# Mutating an antibody Fv against Amphiura filiformis ACSF2

The starting design was an antibody Fv modelled against the mitochondrial-like medium-chain acyl-CoA ligase ACSF2 from Amphiura filiformis, possibly just one domain of it. All structures and binding outcomes here were computed, and none was measured.

Target: MMDQAGFLTIKGRKKANILKEGVNLIPAELESVLYKHSKVHAAMVVGLPDERVGEEICACIRVDKTASPTEDEIREFCRGKVHTLLIPKYILFLDEFPTTTTGKFSLMEVTRIAKEKFNVE

Starting design: VH: EVQLVQSGAEVKKPGESLKISCKGSGYTFTNYYISWVRQMPGKGLEWMGFIDPYDSKTNYAPSFQGQVTISADKSISTAYLQWSSLKASDTAMYYCARMKDRAYDTILDSWGQGTLVTVSS VL: DIQMTQSPSSLSASVGDRVTITCRASQSIDDDLAWYQQKPGKAPKLLIYAADSLESGVPSRFSGSGSGTDFTLTISSLQPEDFATYYCQQDGKYPATFGQGTKVEIK

The two are predicted to dock like this:
């Protein structure tokens, strides 16, 4: 049985969870939807500090500069496919994600870039 | 559905070169890393390394660095594993596998059927 | 590299038995552990990731537990199709490494 609102039950890493409006949100749920979009070539969903809600959703998306989607295009693609609180307030488009020494995407560096771009602390 | 289809079994002599393939379908190939895993006869599994098919950046387990080359051709959704000079000790089953996550772990959620490589004089 | 040690190396059990397989890491890997099933002549299949998360399509009789260095795969009621070799894999420390495998034979 699907959860209420028809969301797929997707388990992610607990340490990556985002606490927004007292709700523990799972980045992997939004990431899995974003990967279905033809213009999305990688996605990392991070939390950014927000005084009103605790953390806000930032969708960091690797795109081809010559065929980049708009923010509205991404938000509309996500509507009805994820929990309403997971609809990203911030969208960061990158042509490359920073990587760690092991070659995996660096959550810490992506988060730093997002904080700087959107001037949040 | 997600499928990884590997090239057929190979019988080779020491010193010969070899390139085996892994074709992905049922998903956007460039959205996921591809790992290679070795299984020597009667032995367990050894993770060899991975490639990001989007930009062809690779990372190798230390014991395999310089021993093999991992590559990809994203235009035909295919990853490759190749040797410039085979040794008898390269006799093994080789699997390609898709990595579930690009940031946190090396979890292999879809596997090819395997390619048996036999190297003998 | 982190060494992963599985116990037992092999076991025989009857259909309906509860089967427990353990995996020990040489260093803490938090919950960064996966379990795979490999049947003879077949590719491995992911069962459990993040120590206790069941992969989609895997029967609920499979469960995982543990954190740090000690991890357990449990099959609550062994079925004939569960005859296989089981591998744990850590992915918390570079490079990813597998245990040596546990062969489960149906008696």
């Amino acid at each position: 049985m699907m959860d209420q609102a028809g969301f797929l039950t997707i388990k992610g890493r607990k340490k990556a969870n985002i606490l927004k409006e007292g709700v523990n949100l799972i980045p992997a749920e939004l990431e899995s939807v974003l990967y279905k979009h033809s213009k999305v070539h990688a996605a990392m969903v991070v939390g950014l500090p927000d005084e009103r809600v605790g953390e806000e959703i930032c969708a960091c998306i690797r795109v081809d500069k010559t065929a980049s989607p708009t923010e509205d295009e991404i938000r509309e693609f996500c509507r009805g496919k994820v929990h309403t609180l997971l609809i990203p307030k911030y969208i960061l488009f990158l042509d490359e994600f920073p990587t760690t020494t092991t070659g995996k995407f660096s959550l810490m560096e992506v988060t730093r870039i997002a904080k700087e771009k959107f001037n949040v602390e | 559905e997600v499928q990884l289809v590997q090239s057929g079994a190979e019988v080779k002599k020491p010193g010969e070169s070899l390139k085996i393939s892994c074709k992905g379908s049922g998903y956007t190939f460039t959205n996921y890393y591809i790992s290679w895993v070795r299984q020597m006869p009667g032995k367990g599994l050894e993770w060899m390394g991975f490639i990001d098919p989007y930009d062809s950046k690779t990372n190798y387990a230390p014991s395999f660095q310089g021993q093999v080359t991992i590559s990809a051709d994203k235009s035909i959704s295919t990853a490759y594993l190749q040797w410039s000079s085979l040794k008898a000790s390269d006799t093994a089953m080789y699997y390609c596998a898709r990595m579930k996550d690009r940031a946190y772990d090396t979890i292999l959620d879809s596997w090819g059927q395997g390619t048996l490589v036999t190297v003998s004089s | 590299d982190i060494q992963m040690t599985q116990s037992p190396s092999s076991l025989s059990a009857s259909v309906g038995d509860r089967v427990t397989i353990t995996c020990r890491a040489s260093q803490s890997i938090d919950d960064d552990l996966a379990w795979y099933q490999q049947k003879p002549g077949k590719a491995p299949k992911l069962l459990i990731y993040a120590a206790d998360s069941l992969e989609s399509g895997v029967p609920s009789r499979f469960s995982g537990s543990g954190s740090g260095t000690d991890f357990t795969l449990t099959i609550s009621s062994l079925q004939p199709e569960d005859f296989a070799t089981y591998y744990c894999q850590q992915d918390g420390k570079y490079p990813a490494t597998f245990g040596q495998g546990t062969k489960v034979e149906i008696k």

Binder residues carry H: (heavy chain) or L: (light chain), and target residues have no prefix. Numbering is sequential along each chain rather than following an antibody scheme.

The heavy chain made most of the contacts. H:N31 sat against the helical residue Y35, while H:Y54 and H:D52 met the strand residues H41 and R62. H:Y33, H:F50, H:N59 and CDR-H3 held the target loop from T102 to F105. H:D105, L:D31 and L:D32 formed salt bridges with R13.

Each candidate was made from the parent, the best design at that point, and compared with it.

## H:F50→S/H:Y104→W

Should H:F50→S/H:Y104→W be adopted, the prediction was that the target would be held much more weakly. In CDR-H2, H:F50 had packed on G103, and in CDR-H3, H:Y104 had lain against R13, A16 and L107. The candidate could not be placed reliably. Serine may have left a gap, or tryptophan may have crowded its site.

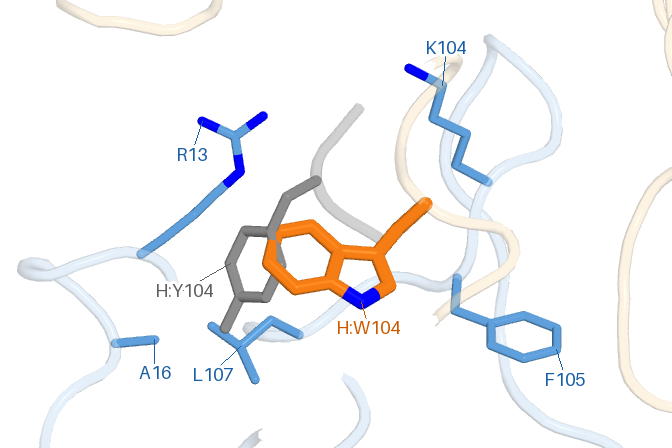
H:Y104→W laid onto the parent's pose near R13, A16 and L107, with the old side chain gray, the new one orange and target residues blue. In every panel, a dashed line is a polar contact in that particular model; the text counts only contacts that most of the models share.

## H:D105→P/L:Y94→F

H:D105→P/L:Y94→F rendered the binder far less potent in predicted binding. Proline removed the charge that had paired with R13, and phenylalanine removed the hydroxyl of a CDR-L3 ring resting on T102. With no dependable pose, the lost salt bridge was only a plausible cause.

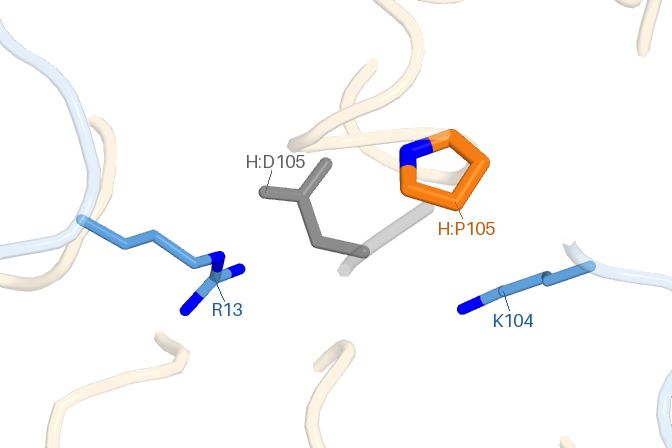
H:D105→P laid onto the parent's pose beside R13 and K104.

## H:D52→N/H:Y54→F

With H:D52→N/H:Y54→F, the binder was predicted to grip the target much worse. H:D52 had formed a salt bridge with R62, and H:Y54 had packed on H41 and R62. Both mutations roughly preserved shape, yet the binding mode became uncertain, suggesting that the charge, the hydroxyl or both mattered.

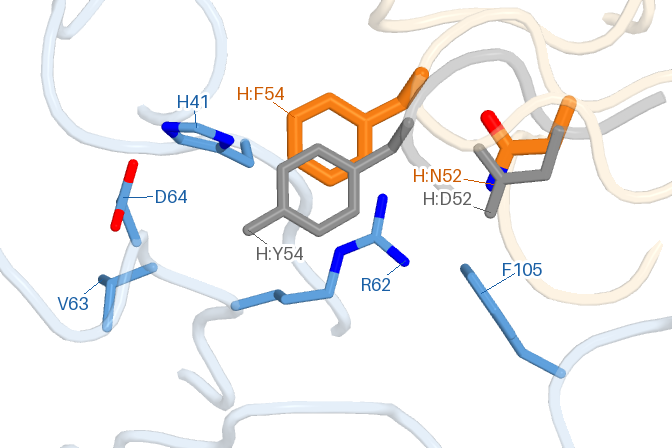
H:D52→N/H:Y54→F near H41, R62 and V63.

## H:Y33→D/H:Y104→L

A much weaker hold was expected should H:Y33→D/H:Y104→L be adopted. In CDR-H1, H:Y33 had packed on F105 and hydrogen-bonded to the G103 backbone. Aspartate is a poor partner for a phenyl ring, and leucine lacks the flat face H:Y104 had offered R13. No reliable complex emerged, and neither mutation could be singled out.

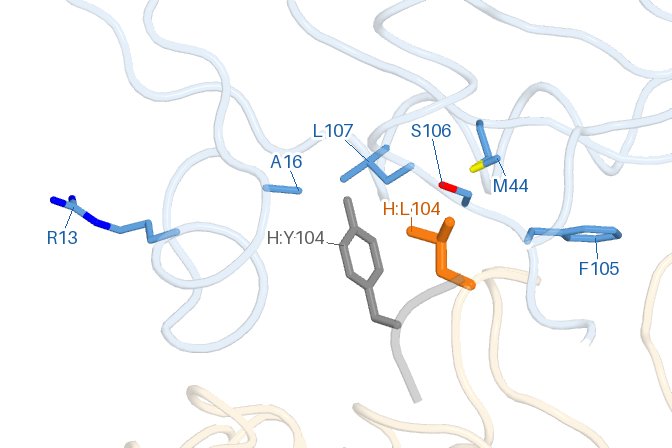
H:Y104→L among R13, A16, F105 and L107.

## H:A103→G

H:A103→G made the binder less potent in the model. This CDR-H3 alanine had only grazed M44, K104 and F105. Glycine formed a backbone hydrogen bond with F105, and H:Y104 gained a bond to E31, but H:R102 lost its bonds to the H41 and F105 backbones. The more flexible loop may have traded away its anchoring through arginine.

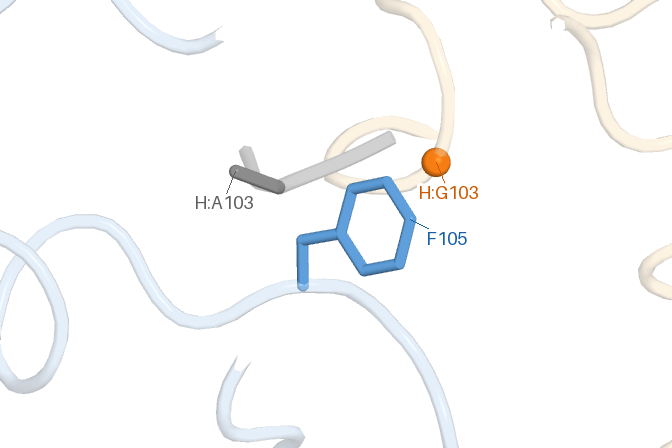
H:A103→G beside F105, with the parent laid onto the new pose.

## H:D55→H/L:Y49→H

With H:D55→H/L:Y49→H, the computed grip was far worse. H:D55 had sat near the like-charged E96, and framework residue L:Y49 had hydrogen-bonded to the K11 backbone. Any relief of repulsion was apparently outweighed, but the pose was too uncertain to show how.

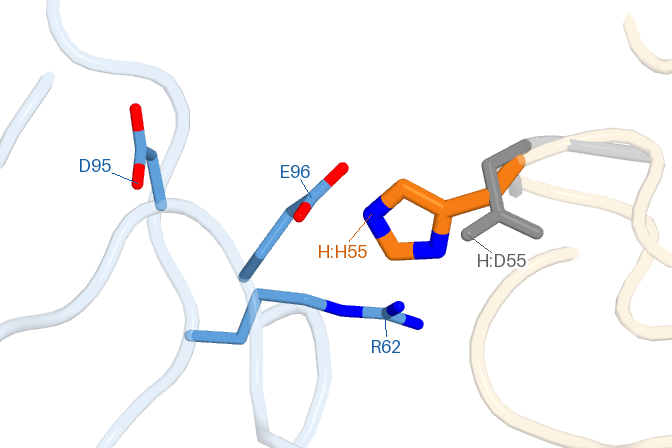
H:D55→H laid onto the parent's pose near R62, D95 and E96.

## H:R102→I

Should H:R102→I be adopted, the target was expected to be held far more weakly. Although close to the positive R62, arginine had bonded to the H41 and F105 backbones and packed on F105. Isoleucine gave no trustworthy pose, possibly because its branched side chain suited this part of CDR-H3 poorly.

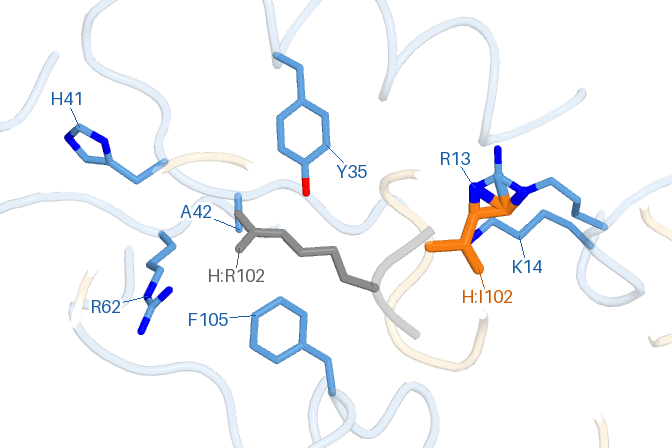
H:R102→I near Y35, H41, R62 and F105.

## H:M99→E/H:R102→P

H:M99→E/H:R102→P rendered the binder more potent in predicted binding, and the candidate became the parent. Methionine at H:99 had scarcely reached K104, whereas glutamate formed a salt bridge with it. Proline kept the packing and backbone bond with F105, gave up the bond to H41 and removed the positive charge near R62. H:F50 gained packing on K104, while H:Y104 left A16 and L107. Better charge matching and a stiffer loop may both have contributed.

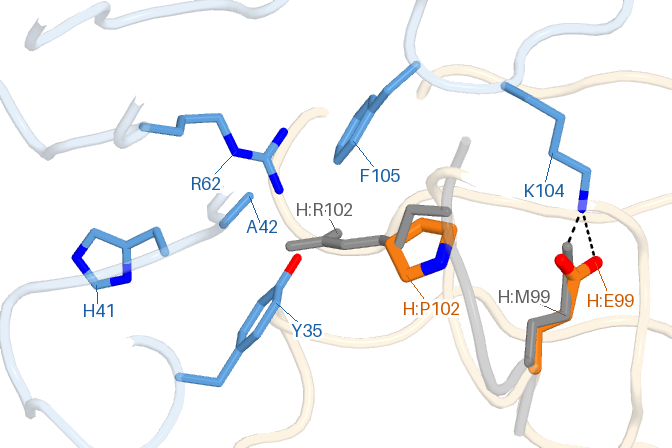
H:M99→E/H:R102→P near H41, R62, K104 and F105.

## H:Y54→E

With H:Y54→E, the modelled grip was much worse, and the candidate had no reliable placement. Glutamate might have complemented R62, but the broad ring lying against H41 and R62 seemed to matter more than an added charge.

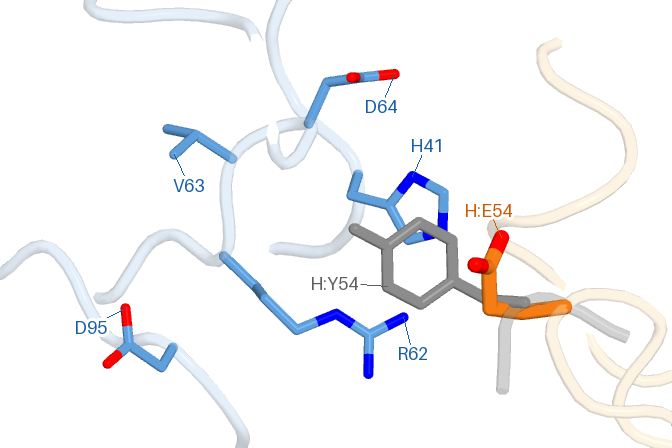
H:Y54→E beside H41, R62 and D64.

## H:D52→N/H:A103→I

Adopting H:D52→N/H:A103→I was predicted to weaken the hold greatly. It removed the charge paired with R62 and added bulk where alanine now packed on F105. No credible pose was found. Both candidates containing H:D52→N fared badly, although each carried another mutation.

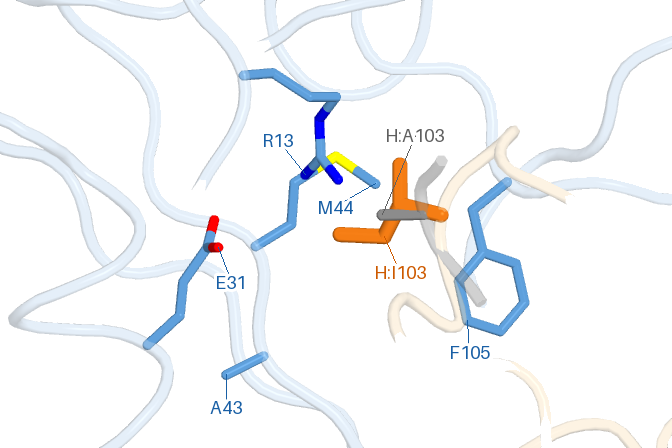
H:A103→I near M44 and F105.

## H:Y33→F/H:A103→G

H:Y33→F/H:A103→G raised the binder's predicted potency, and both mutations were carried forward. Phenylalanine lost the hydrogen bond to G103 but kept the packing on K104 and F105. Glycine exchanged side-chain packing for a backbone bond with F105. The pose shifted, and L:D31 left K11 and G12 for a salt bridge with K14.

H:A103→G alone had been unfavorable next to H:R102. Proline may have changed what the loop tolerated, or H:Y33→F may have supplied the gain.

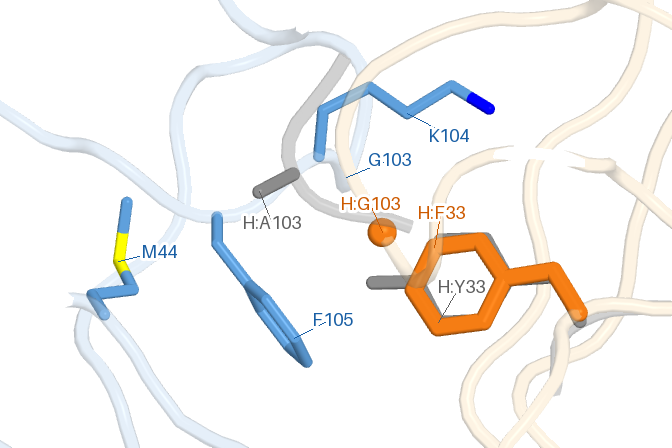
H:Y33→F/H:A103→G against G103, K104 and F105.

## H:Y54→E on the updated parent

With H:Y54→E, this parent too was predicted to grip far worse. In a shifted pose, glutamate hydrogen-bonded to H41 and touched R62 without forming a salt bridge. The ring's packing on H41 was gone, again suggesting that this site preferred an aromatic surface.

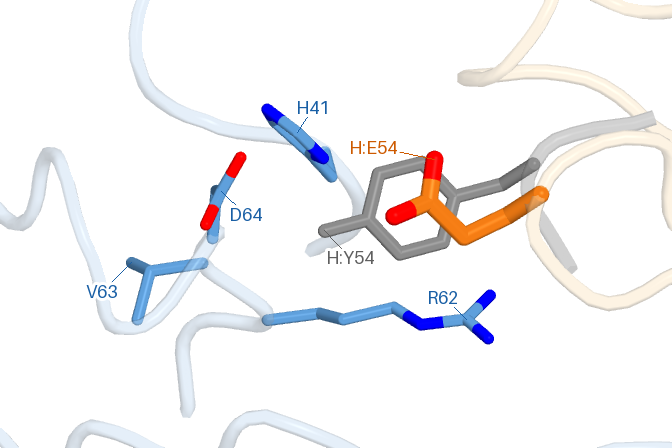
H:Y54→E near H41, R62, V63 and D64.

## H:N31→M

Should H:N31→M be adopted, the target was predicted to be held more tightly, so this candidate became the parent. Asparagine had touched Y35 and bonded to its backbone. The longer, nonpolar methionine gave up that bond and packed across Y35, V40, H41 and A42, apparently filling the space between helix and strand.

Nearby, H:T30 bonded to H41, H:Y32 packed on Y35 and H:Y54 bonded to the V63 backbone. These gains seemed to outweigh losing the H:K57 salt bridge with E96 and some packing on T102 and K104.

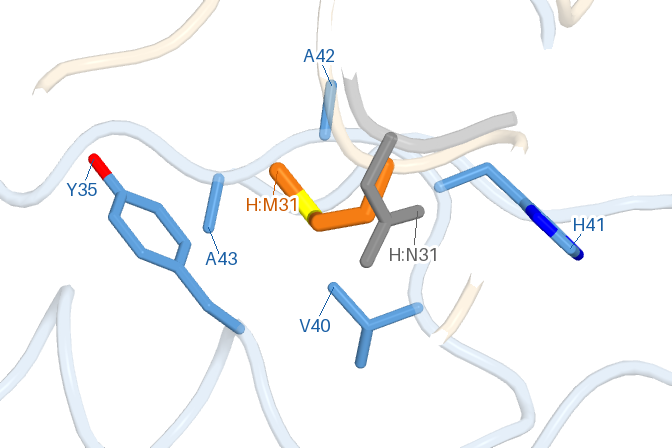
H:N31→M against Y35, V40, H41 and A42.

## H:P102→I/L:Y94→N

H:P102→I/L:Y94→N left the binder far less potent by prediction. Proline had by now settled against Y35, and isoleucine kept that contact and added A42. Asparagine at L:94 still touched T102 but lost tyrosine's packing and backbone bond with L8. The pose shifted, breaking the links from H:T30 to H41, H:Y54 to V63 and H:D101 to K15. Either mutation could have caused this.

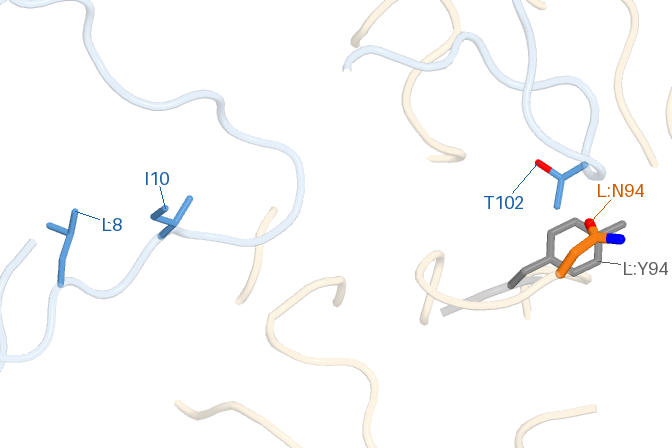
L:Y94→N near L8, I10 and T102.

## H:D101→Q/L:K93→I

With H:D101→Q/L:K93→I, the predicted grip was about the same, and the parent was retained. H:D101 had paired with K15 and bonded to Y35, while L:K93 had paired with D3 and packed on F7. Both replacements made only glancing contact. Relief of the repulsion between H:D101 and E31, together with new packing elsewhere on T102 and M44, may have offset the losses.

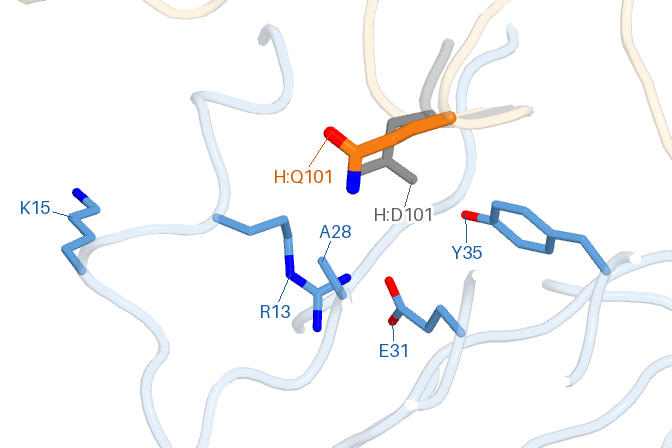
H:D101→Q near K15, E31 and Y35.

## H:P102→L

A much weaker hold was computed should H:P102→L be adopted. Leucine packed on Y35 as proline had, but the pose moved. H:T30 lost H41, H:Y32 lost Y35 and H:D101 lost K15, while earlier contacts with E96, T102 and K104 returned. Together with the isoleucine results, this suggested that proline's compact shape or backbone constraint mattered more than hydrophobicity.

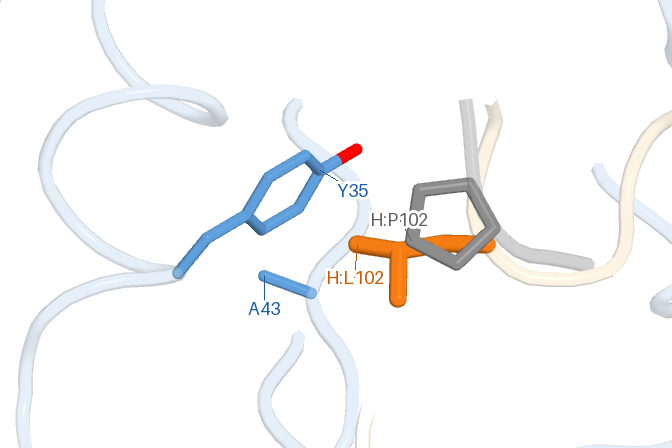
H:P102→L beside Y35 and A43.

## The resulting design

The best design carried H:N31→M/H:Y33→F/H:M99→E/H:R102→P/H:A103→G. It was predicted to bind far better than the starting design, with a confidently modelled interface.

Final design: VH: EVQLVQSGAEVKKPGESLKISCKGSGYTFTMYFISWVRQMPGKGLEWMGFIDPYDSKTNYAPSFQGQVTISADKSISTAYLQWSSLKASDTAMYYCAREKDPGYDTILDSWGQGTLVTVSS VL: DIQMTQSPSSLSASVGDRVTITCRASQSIDDDLAWYQQKPGKAPKLLIYAADSLESGVPSRFSGSGSGTDFTLTISSLQPEDFATYYCQQDGKYPATFGQGTKVEIK

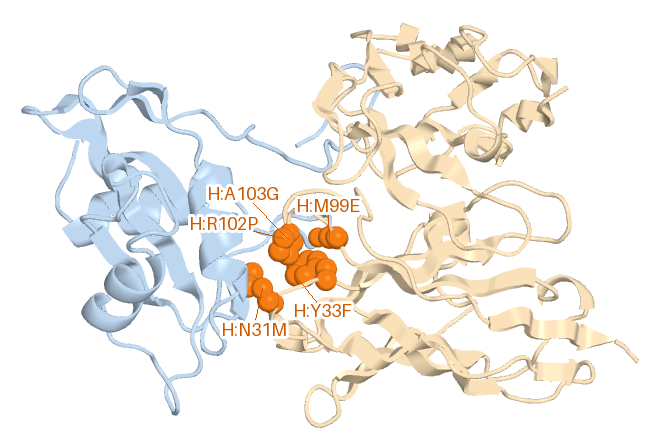
The whole final complex, with the target pale blue, the binder pale orange and side chains that differ from the start as orange spheres.

## What the predictions favor against this target

The predictions favored a long nonpolar side chain at H:31, covering Y35 and V40 to A42, and tyrosine at H:54 against H41 and R62. These had the clearest support from single mutations, along with proline at H:102.

At the loop from T102 to F105, the preferred design used aromatic rings at H:33 and H:50, glutamate at H:99 for K104, and glycine at H:103 for a backbone bond with F105. That glycine helped, if at all, only in combination. Acidic residues also met the target's other positive charges: H:D52 and H:D55 at R62, and L:D31, L:D32 and L:D91 at K11 and K14. L:Y94 bridged L8 and T102, whereas the salt bridges of H:D101 and L:K93 appeared dispensable when removed together.

The predictions argued against glutamate at H:54 and against isoleucine or leucine at H:102. On weaker evidence from paired mutations, they also discouraged neutralizing H:D52, adding bulk at H:103, and replacing the rings at H:33, H:50 or L:94 with small polar residues.